# Nanobody variants against SecA

The target is the preprotein translocase subunit SecA from Bacillaceae.

Target sequence: MFVVYFFENKNLLLTQLLRHVPSVGEDLKIKGRKGKVSSVTNVEEQKFHVQIVLETVKKTTLVSAADNSKKKKR

Starting nanobody (both chains are numbered sequentially): QVQLVESGGGLVQPGGSLRLSCAASRSISSMYEVGWYRQAPGKERESVASHNRDVGILYADSVKGRFTISRDNAKNTVYLQMNSLKPEDTAVYYCTTLRSNSVDYSWGQGTQVTVSS

Structure prediction before any mutation:
């Protein structure tokens, strides 16, 4: 079993015990949000840090897309 | 940014016990994970025990049943009770913490544990 820490940038989303470490490019769902693995780092023999690019907010509010009141995705 | 100070190390005979303490400069109840690592001469650093908010308490296979991690949130202290010590447990033991808004662990300076006849 591996201890897998899922991050969005510096935000720790959750930790799981998994038989297999996710691969770069893999699609997955974390706390109900879709995302894709952008990097995998082995930080200790059985511990891995996995960076996730989560699905951005994509409502039918495209007309107001210029107003990103919830800052800081990139 | 979190300062961690370990204590309780020393020289002990095989089969003996030690209790390590780790005093934190910030509330440990707010930490996502607290834990203990060790490094013996010529070896890579390894996780010994951790208490993670999502998965709970984990131990290295080599210490299961002999070591116990605990914490006292009121005293901002993390403990490692080490029983049935063996020569292969000889190492510098480090207290660690991980905050939910950081990918980097905070580390103490370590305390030496030596198990020898």
């Amino acid at each position: 079993m591996f201890v897998v820490y899922f991050f969005e940038n510096k935000n720790l989303l959750l930790t799981q015990l998994l038989r297999h470490v996710p691969s770069v490019g893999e699609d997955l769902k974390i706390k109900g949000r879709k995302g894709k693995v952008s990097s995998v780092t082995n930080v200790e023999e059985q511990k891995f840090h996995v960076q996730i690019v989560l699905e951005t907010v994509k409502k039918t509010t495209l007309v107001s897309a210029a107003d990103n009141s919830k800052k800081k995705k990139r | 940014q979190v300062q961690l100070v370990e204590s309780g190390g020393g020289l002990v005979q095989p089969g003996g016990s030690l209790r390590l303490s780790c005093a934190a400069s910030r509330s440990i109840s707010s930490m996502y994970e607290v834990g203990w690592y060790r490094q013996a001469p010529g070896k890579e650093r390894e996780s010994v025990a951790s208490h993670n908010r999502d998965v709970g308490i984990l131990y290295a296979d080599s210490v299961k049943g002999r070591f116990t991690i605990s914490r006292d949130n009121a005293k901002n202290t993390v403990y490692l009770q080490m029983n049935s010590l063996k020569p292969e447990d000889t190492a510098v033991y480090y207290c660690t913490t991980l905050r939910s808004n950081s990918v980097d662990y905070s580390w103490g300076q370590g305390t030496q544990v030596t198990v020898s006849s």

Every structure and binding outcome described here comes from computation, and none from measurement.

## p.Tyr105Met

The CDR3 edit p.Tyr105Met is predicted to boost binding. Tyrosine hydrogen-bonds to target Tyr5, whereas methionine has no persistent partner on the target. The contacts do not explain the gain, but that bond appears dispensable. This variant becomes the parent, the design on which further edits are made.

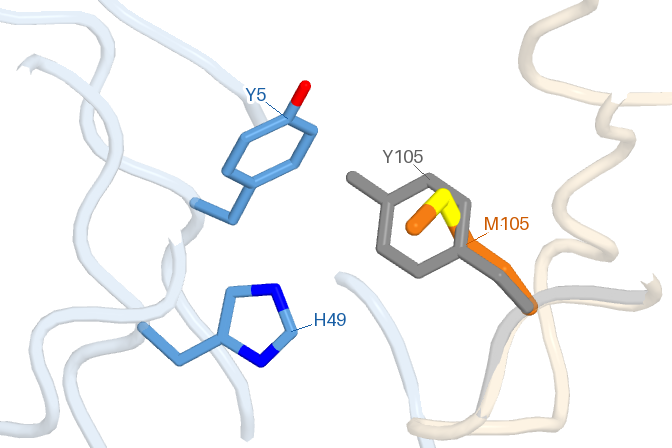
Close-up of p.Tyr105Met with target Tyr5 and His49, showing the old side chain in gray, the new in orange and target residues in blue. These views use one predicted model apiece and draw its polar contacts as dashes; the text goes by what most predictions agree on, which may be fewer bonds.

## p.Asn101Gly

With p.Asn101Gly in CDR3, the modelled interface deteriorates sharply. Both residues only graze target Lys10 and Asn11, glycine also brushing Leu12, but binder Ser100 loses its backbone hydrogen bond to target Leu12. Glycine's flexibility may loosen this backbone pairing. The parent stays.

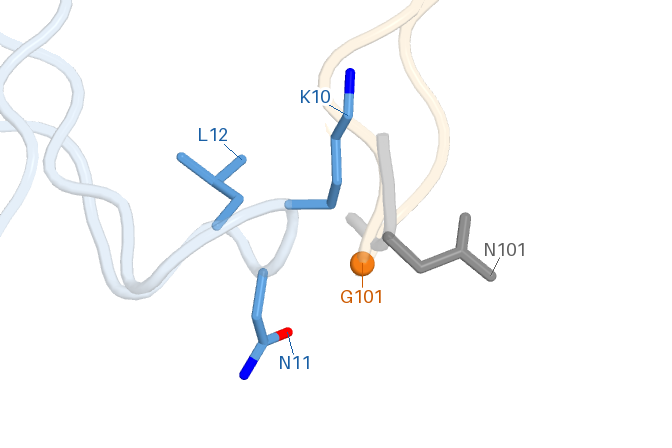
p.Asn101Gly with target Lys10, Asn11 and Leu12.

## p.Tyr32Trp

In CDR1, p.Tyr32Trp greatly underperforms in silico and is dropped. Tyrosine lies against target Leu12 and Thr15, hydrogen-bonding to Thr15, including its backbone. Tryptophan instead meets target Val3, Tyr5 and Thr15 without those bonds. Binder Asp54 also leaves target Leu14, and binder Leu58 leaves target Val3. In this parent, the larger ring seems to settle in a less favorable place.

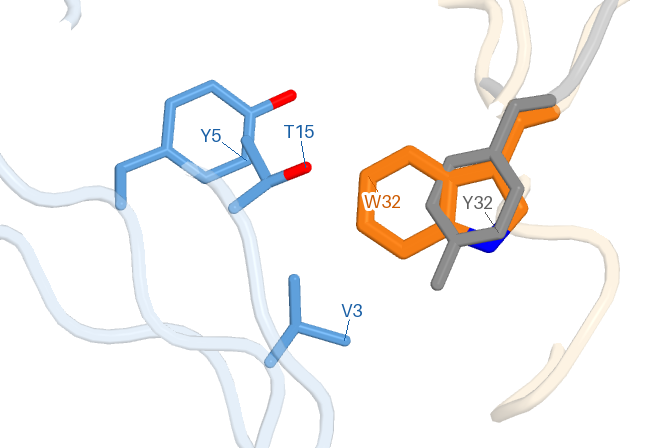
p.Tyr32Trp with target Val3, Tyr5 and Thr15, the old binder overlaid on the new pose.

## p.Leu58Met/p.Ser102Thr

The variant p.Leu58Met/p.Ser102Thr, in CDR2 and CDR3, is expected to be a much weaker binder. Leu58 touches target Val3 and Leu17, but methionine retains only Val3. Threonine preserves Ser102's backbone hydrogen bond to target Lys10. Poorer hydrophobic packing or threonine's branching could be responsible, and neither edit is kept.

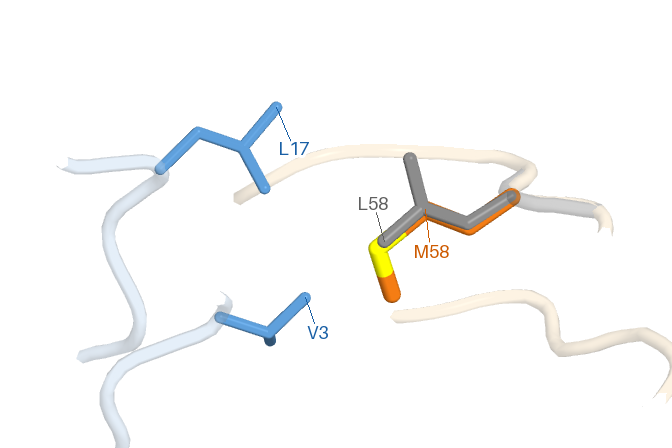
p.Leu58Met with target Val3 and Leu17.

## p.Ser102Gln

The CDR3 edit p.Ser102Gln is predicted to diminish binding. The backbone hydrogen bond to target Lys10 survives, so the contacts leave the decline unexplained. A small side chain may simply suit the loop better, and serine remains.

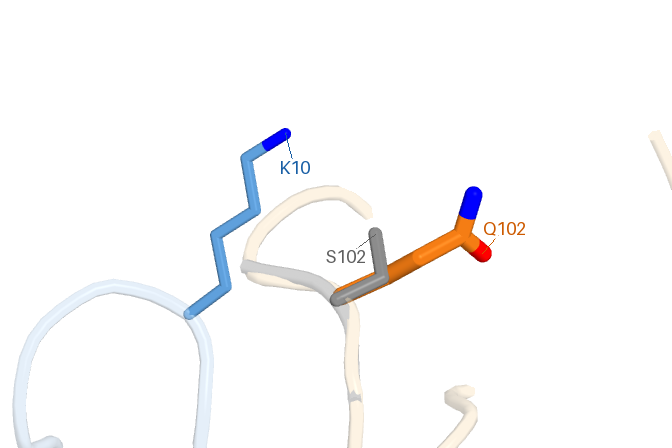
p.Ser102Gln with target Lys10.

## p.Ser50Ala/p.Leu98Asn

Together, p.Ser50Ala/p.Leu98Asn, in CDR2 and CDR3, are predicted to be highly damaging. In the parent, Ser50 skims target Lys47, while Leu98 nestles against target Tyr5 and Leu12. The variant cannot be placed reliably on the target and is discarded. Putting a polar amide at a hydrophobic contact is a plausible cause, although the edits are not separated.

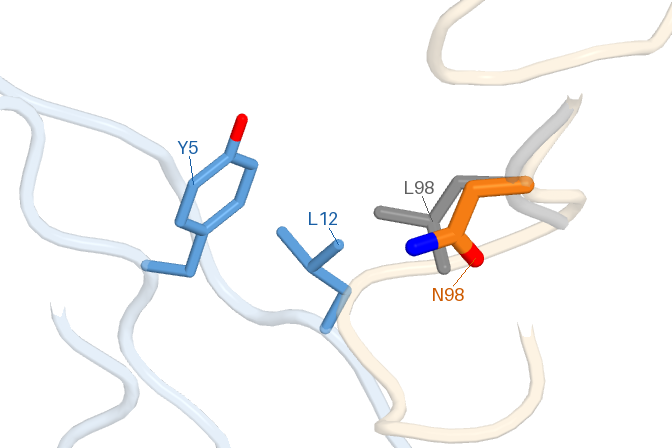
p.Leu98Asn with target Tyr5 and Leu12, the variant overlaid on the parent's pose.

## p.Val103Pro

With p.Val103Pro in CDR3, the modelled interface improves. Proline keeps valine's contact with target Phe7 and adds Lys10, although the salt bridge from binder Glu33 to target Lys47 disappears. Its ring may stiffen the loop while offering nonpolar surface to both residues. This variant is the new parent.

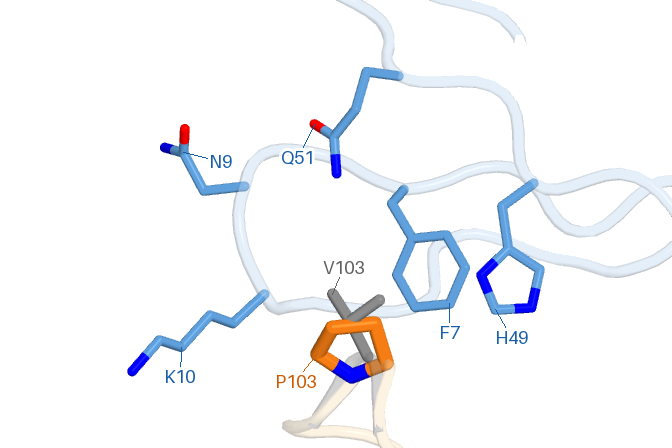
p.Val103Pro with target Phe7, Asn9, Lys10, His49 and Gln51.

## p.Pro103Arg

At the same position, p.Pro103Arg is expected to give a far weaker binder. Arginine forfeits the contacts with target Phe7 and Lys10 and finds no stable replacement. A long, positively charged side chain probably fits poorly beside an aromatic ring and a lysine. Proline stays.

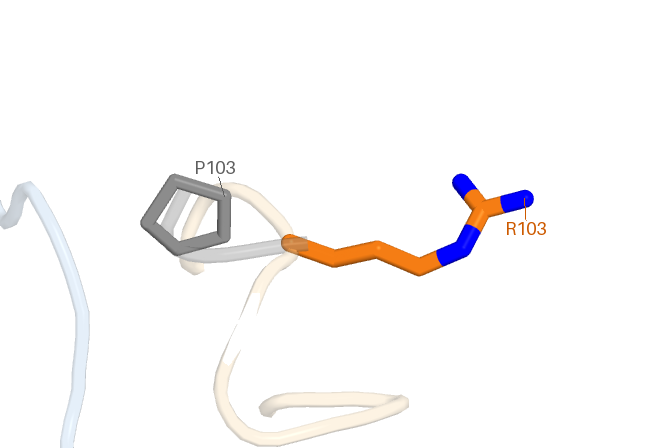
p.Pro103Arg, with the old binder overlaid on the new pose and no target residue near enough to draw.

## p.Asp54Ser/p.Ser100Leu

The CDR2 and CDR3 pair p.Asp54Ser/p.Ser100Leu underperforms badly in silico. In the parent, Asp54 touches target Leu14 and Thr15 and hydrogen-bonds to the Thr15 backbone, while Ser100 pairs backbone to backbone with target Leu12. The variant's binding mode is uncertain. Either edit might disturb a polar anchor, and both are set aside.

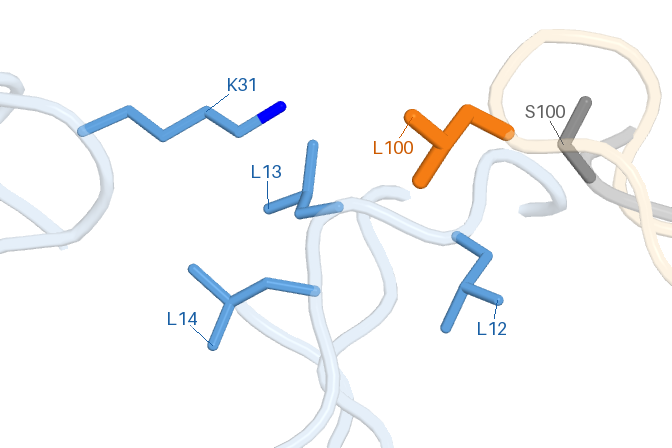
p.Ser100Leu with target Leu12, Leu13, Leu14 and Lys31.

## p.Asp54Ile

Alone, p.Asp54Ile in CDR2 is predicted to diminish binding severely, and no dependable pose emerges. Isoleucine's hydrocarbon side chain cannot accept a hydrogen bond, which suggests that aspartate's link to the backbone of target Thr15 matters more than added hydrophobicity near Leu14. The parent is unchanged.

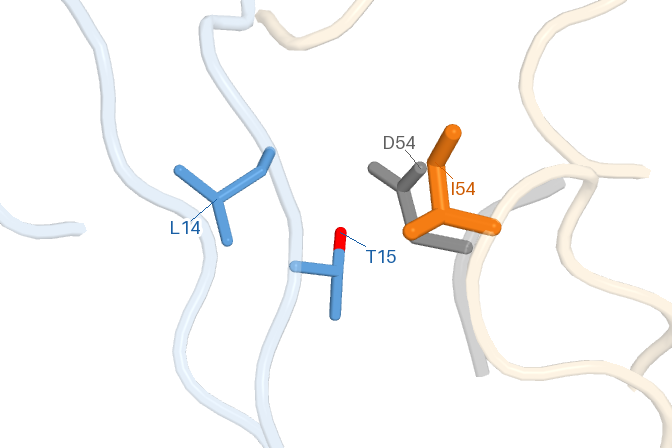
p.Asp54Ile with target Leu14 and Thr15, the variant overlaid on the parent's pose.

## p.Tyr32Trp/p.Asn101Asp

The variant p.Tyr32Trp/p.Asn101Asp, in CDR1 and CDR3, outperforms the parent in silico and replaces it. Tryptophan spreads across target Leu12, Leu13 and Leu14 and hydrogen-bonds to Thr15, though tyrosine's bond to the Thr15 backbone is gone. Asp101, like asparagine, only grazes target Lys10 and Asn11. Binder Glu33 regains its salt bridge to target Lys47, while binder Asp54 and Leu58 lose target Leu14 and Val3, respectively.

Tryptophan therefore sits differently than in the earlier p.Tyr32Trp variant. Asp101, perhaps attracted to target Lys10, could account for this, but so could Pro103, which that variant also lacks.

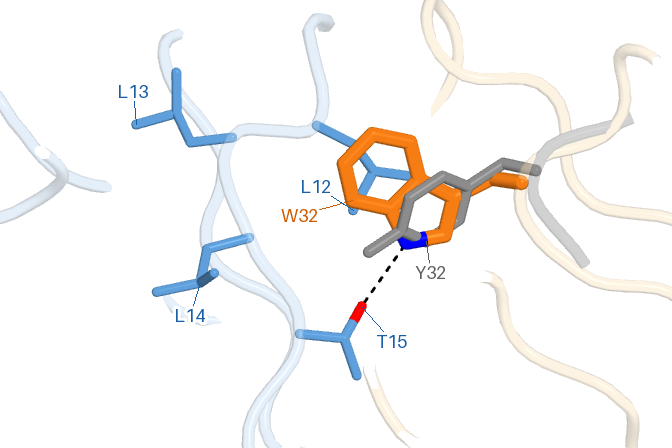
p.Tyr32Trp with target Leu12, Leu13, Leu14 and Thr15.

## p.Asp54Thr/p.Pro103Asp

Combining p.Asp54Thr/p.Pro103Asp, in CDR2 and CDR3, is predicted to be very damaging, and the pose becomes unreliable. The edits remove both the aspartate that bonds to the backbone of target Thr15 and the proline resting against target Phe7 and Lys10. Each position has proved sensitive alone, so either could be responsible. Neither edit is adopted.

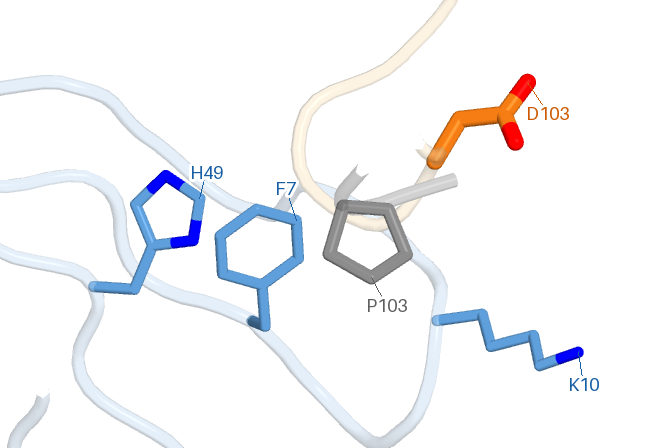
p.Pro103Asp with target Phe7, Lys10 and His49, the variant overlaid on the parent's pose.

## p.Trp32Phe

The CDR1 edit p.Trp32Phe is expected to yield a weaker binder. Phenylalanine still meets target Leu12 and Leu14 but loses Leu13 and the hydrogen bond to Thr15. Binder Arg53 gains a bond to the backbone of target Leu13, and binder Asp54 regains target Leu14. These gains apparently cannot offset a smaller ring with no hydrogen-bond donor, and tryptophan is retained.

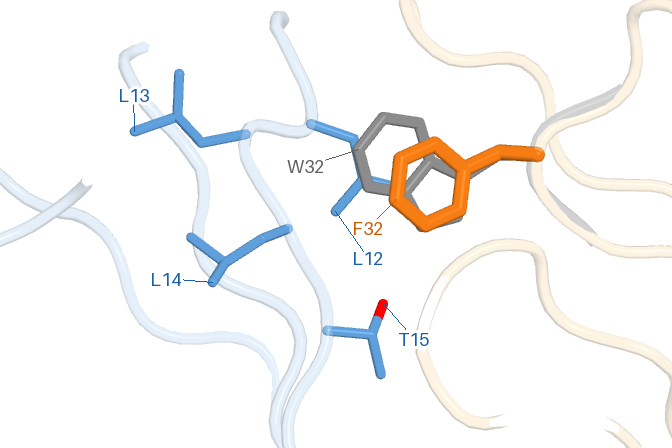
p.Trp32Phe with target Leu12, Leu13, Leu14 and Thr15.

## p.Asp54Leu

Under p.Asp54Leu in CDR2, the modelled interface deteriorates drastically, leaving no trustworthy pose. Leucine resembles aspartate in shape but cannot reproduce its side-chain hydrogen bonding, again pointing to the importance of the link to the backbone of target Thr15. Aspartate stays.

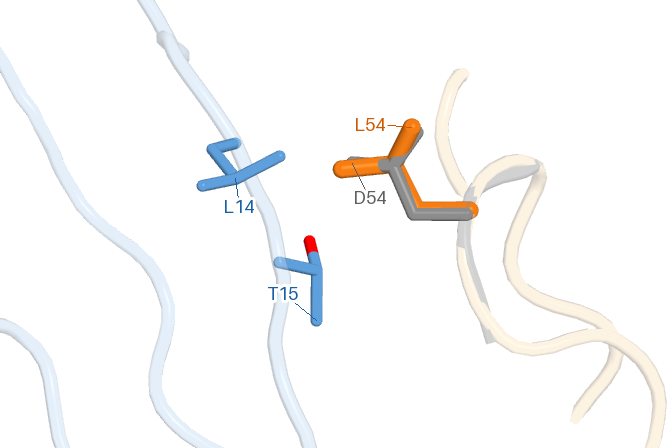
p.Asp54Leu with target Leu14 and Thr15, the variant overlaid on the parent's pose.

## p.Asn52Ile

The CDR2 edit p.Asn52Ile is predicted to be tolerated, with essentially no change. Isoleucine still touches target Thr15 but loses asparagine's hydrogen bond to it. Binder Tyr37 gains a bond to target Glu44, and binder Asp54 regains target Leu14. Conversely, binder Glu33 no longer rests against target Tyr5, and binder Ser47 loses its bonds to target Glu44 and Lys47. The changes may roughly cancel, and the parent stands.

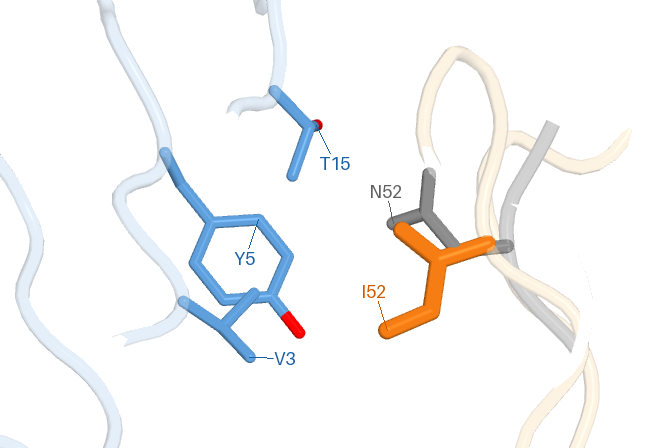
p.Asn52Ile with target Val3, Tyr5 and Thr15.

## p.Val55Tyr/p.Ser100Thr

The variant p.Val55Tyr/p.Ser100Thr, in CDR2 and CDR3, markedly underperforms in silico. Valine contacts target Thr15, Gln16 and Leu17, whereas tyrosine exchanges Gln16 for Val3. Threonine keeps Ser100's backbone bond to target Leu12. The nanobody shifts, and its Ser47 and Asn52 lose hydrogen bonds to target Glu44 and Thr15, respectively, while its Leu58 leaves target Leu17. Tyrosine's bulk may drive the shift, though threonine could contribute. Both edits are dropped.

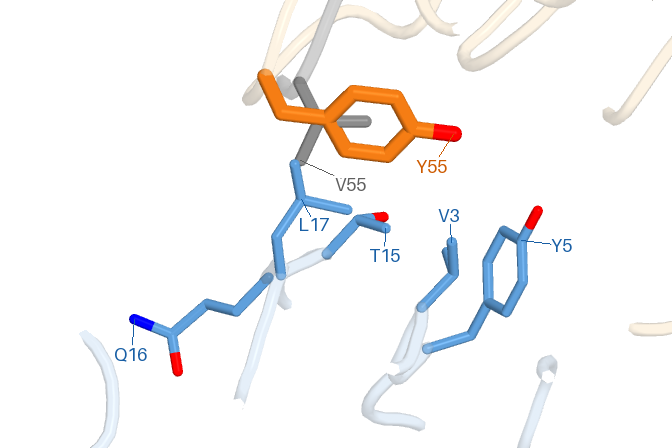
p.Val55Tyr with target Val3, Tyr5, Thr15, Gln16 and Leu17.

## p.Ser102Tyr

In CDR3, p.Ser102Tyr is predicted to diminish binding. Serine's backbone hydrogen bond to target Lys10 gives way to a glancing contact. As with glutamine, a larger side chain seems unsuited to this position, and the parent is kept.

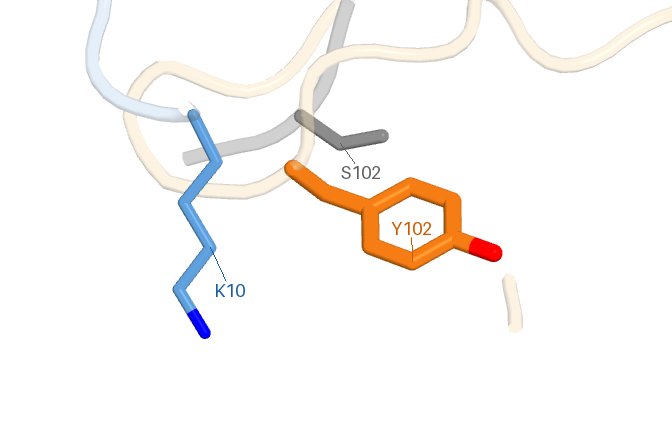
p.Ser102Tyr with target Lys10.

## The resulting design and what the target wants

The best design carries p.Tyr32Trp/p.Asn101Asp/p.Val103Pro/p.Tyr105Met. It is expected to be a much stronger binder than the starting nanobody, and its interface is modelled with confidence.

Final sequence: QVQLVESGGGLVQPGGSLRLSCAASRSISSMWEVGWYRQAPGKERESVASHNRDVGILYADSVKGRFTISRDNAKNTVYLQMNSLKPEDTAVYYCTTLRSDSPDMSWGQGTQVTVSS

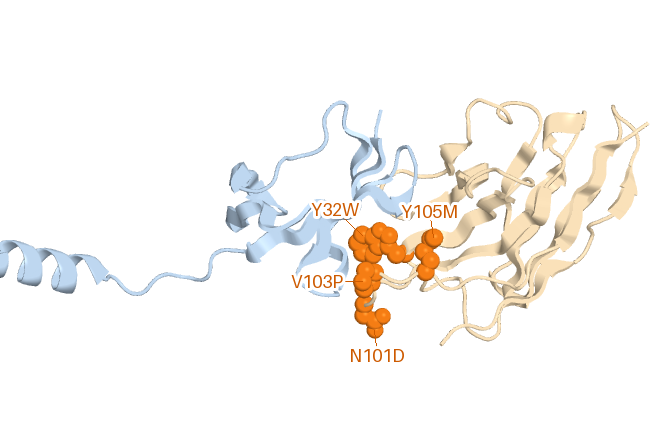
The final complex, with the target in pale blue, the binder in pale orange and side chains that differ from the start as orange spheres.

The predictions favor a binder that combines hydrogen bonds to the target's backbone with close-fitting nonpolar contacts. Around target Leu12 to Thr15, they favor aspartate at binder position 54 and a hydrogen-bonding aromatic at 32, where tryptophan succeeds in the presence of Asp101 and Pro103. In CDR3, they favor serines at 100 and 102 for backbone pairing with target Leu12 and Lys10, and proline at 103 against target Phe7 and Lys10.

Aliphatic side chains complete the modelled packing: binder Leu98 against target Tyr5 and Leu12, and binder Val55 and Leu58 beside target Leu17. These are altered only in paired edits, so the evidence for them is weaker. Binder Glu33 and framework residues Tyr37 and Ser47, which are never edited, form a polar network with target Tyr5, Glu44 and Lys47. The hydrogen bonds from binder positions 52 and 105 appear optional.

The predictions disfavor hydrophobic replacements at binder position 54, glycine at 101, large side chains at 102, arginine at 103 and phenylalanine in place of Trp32.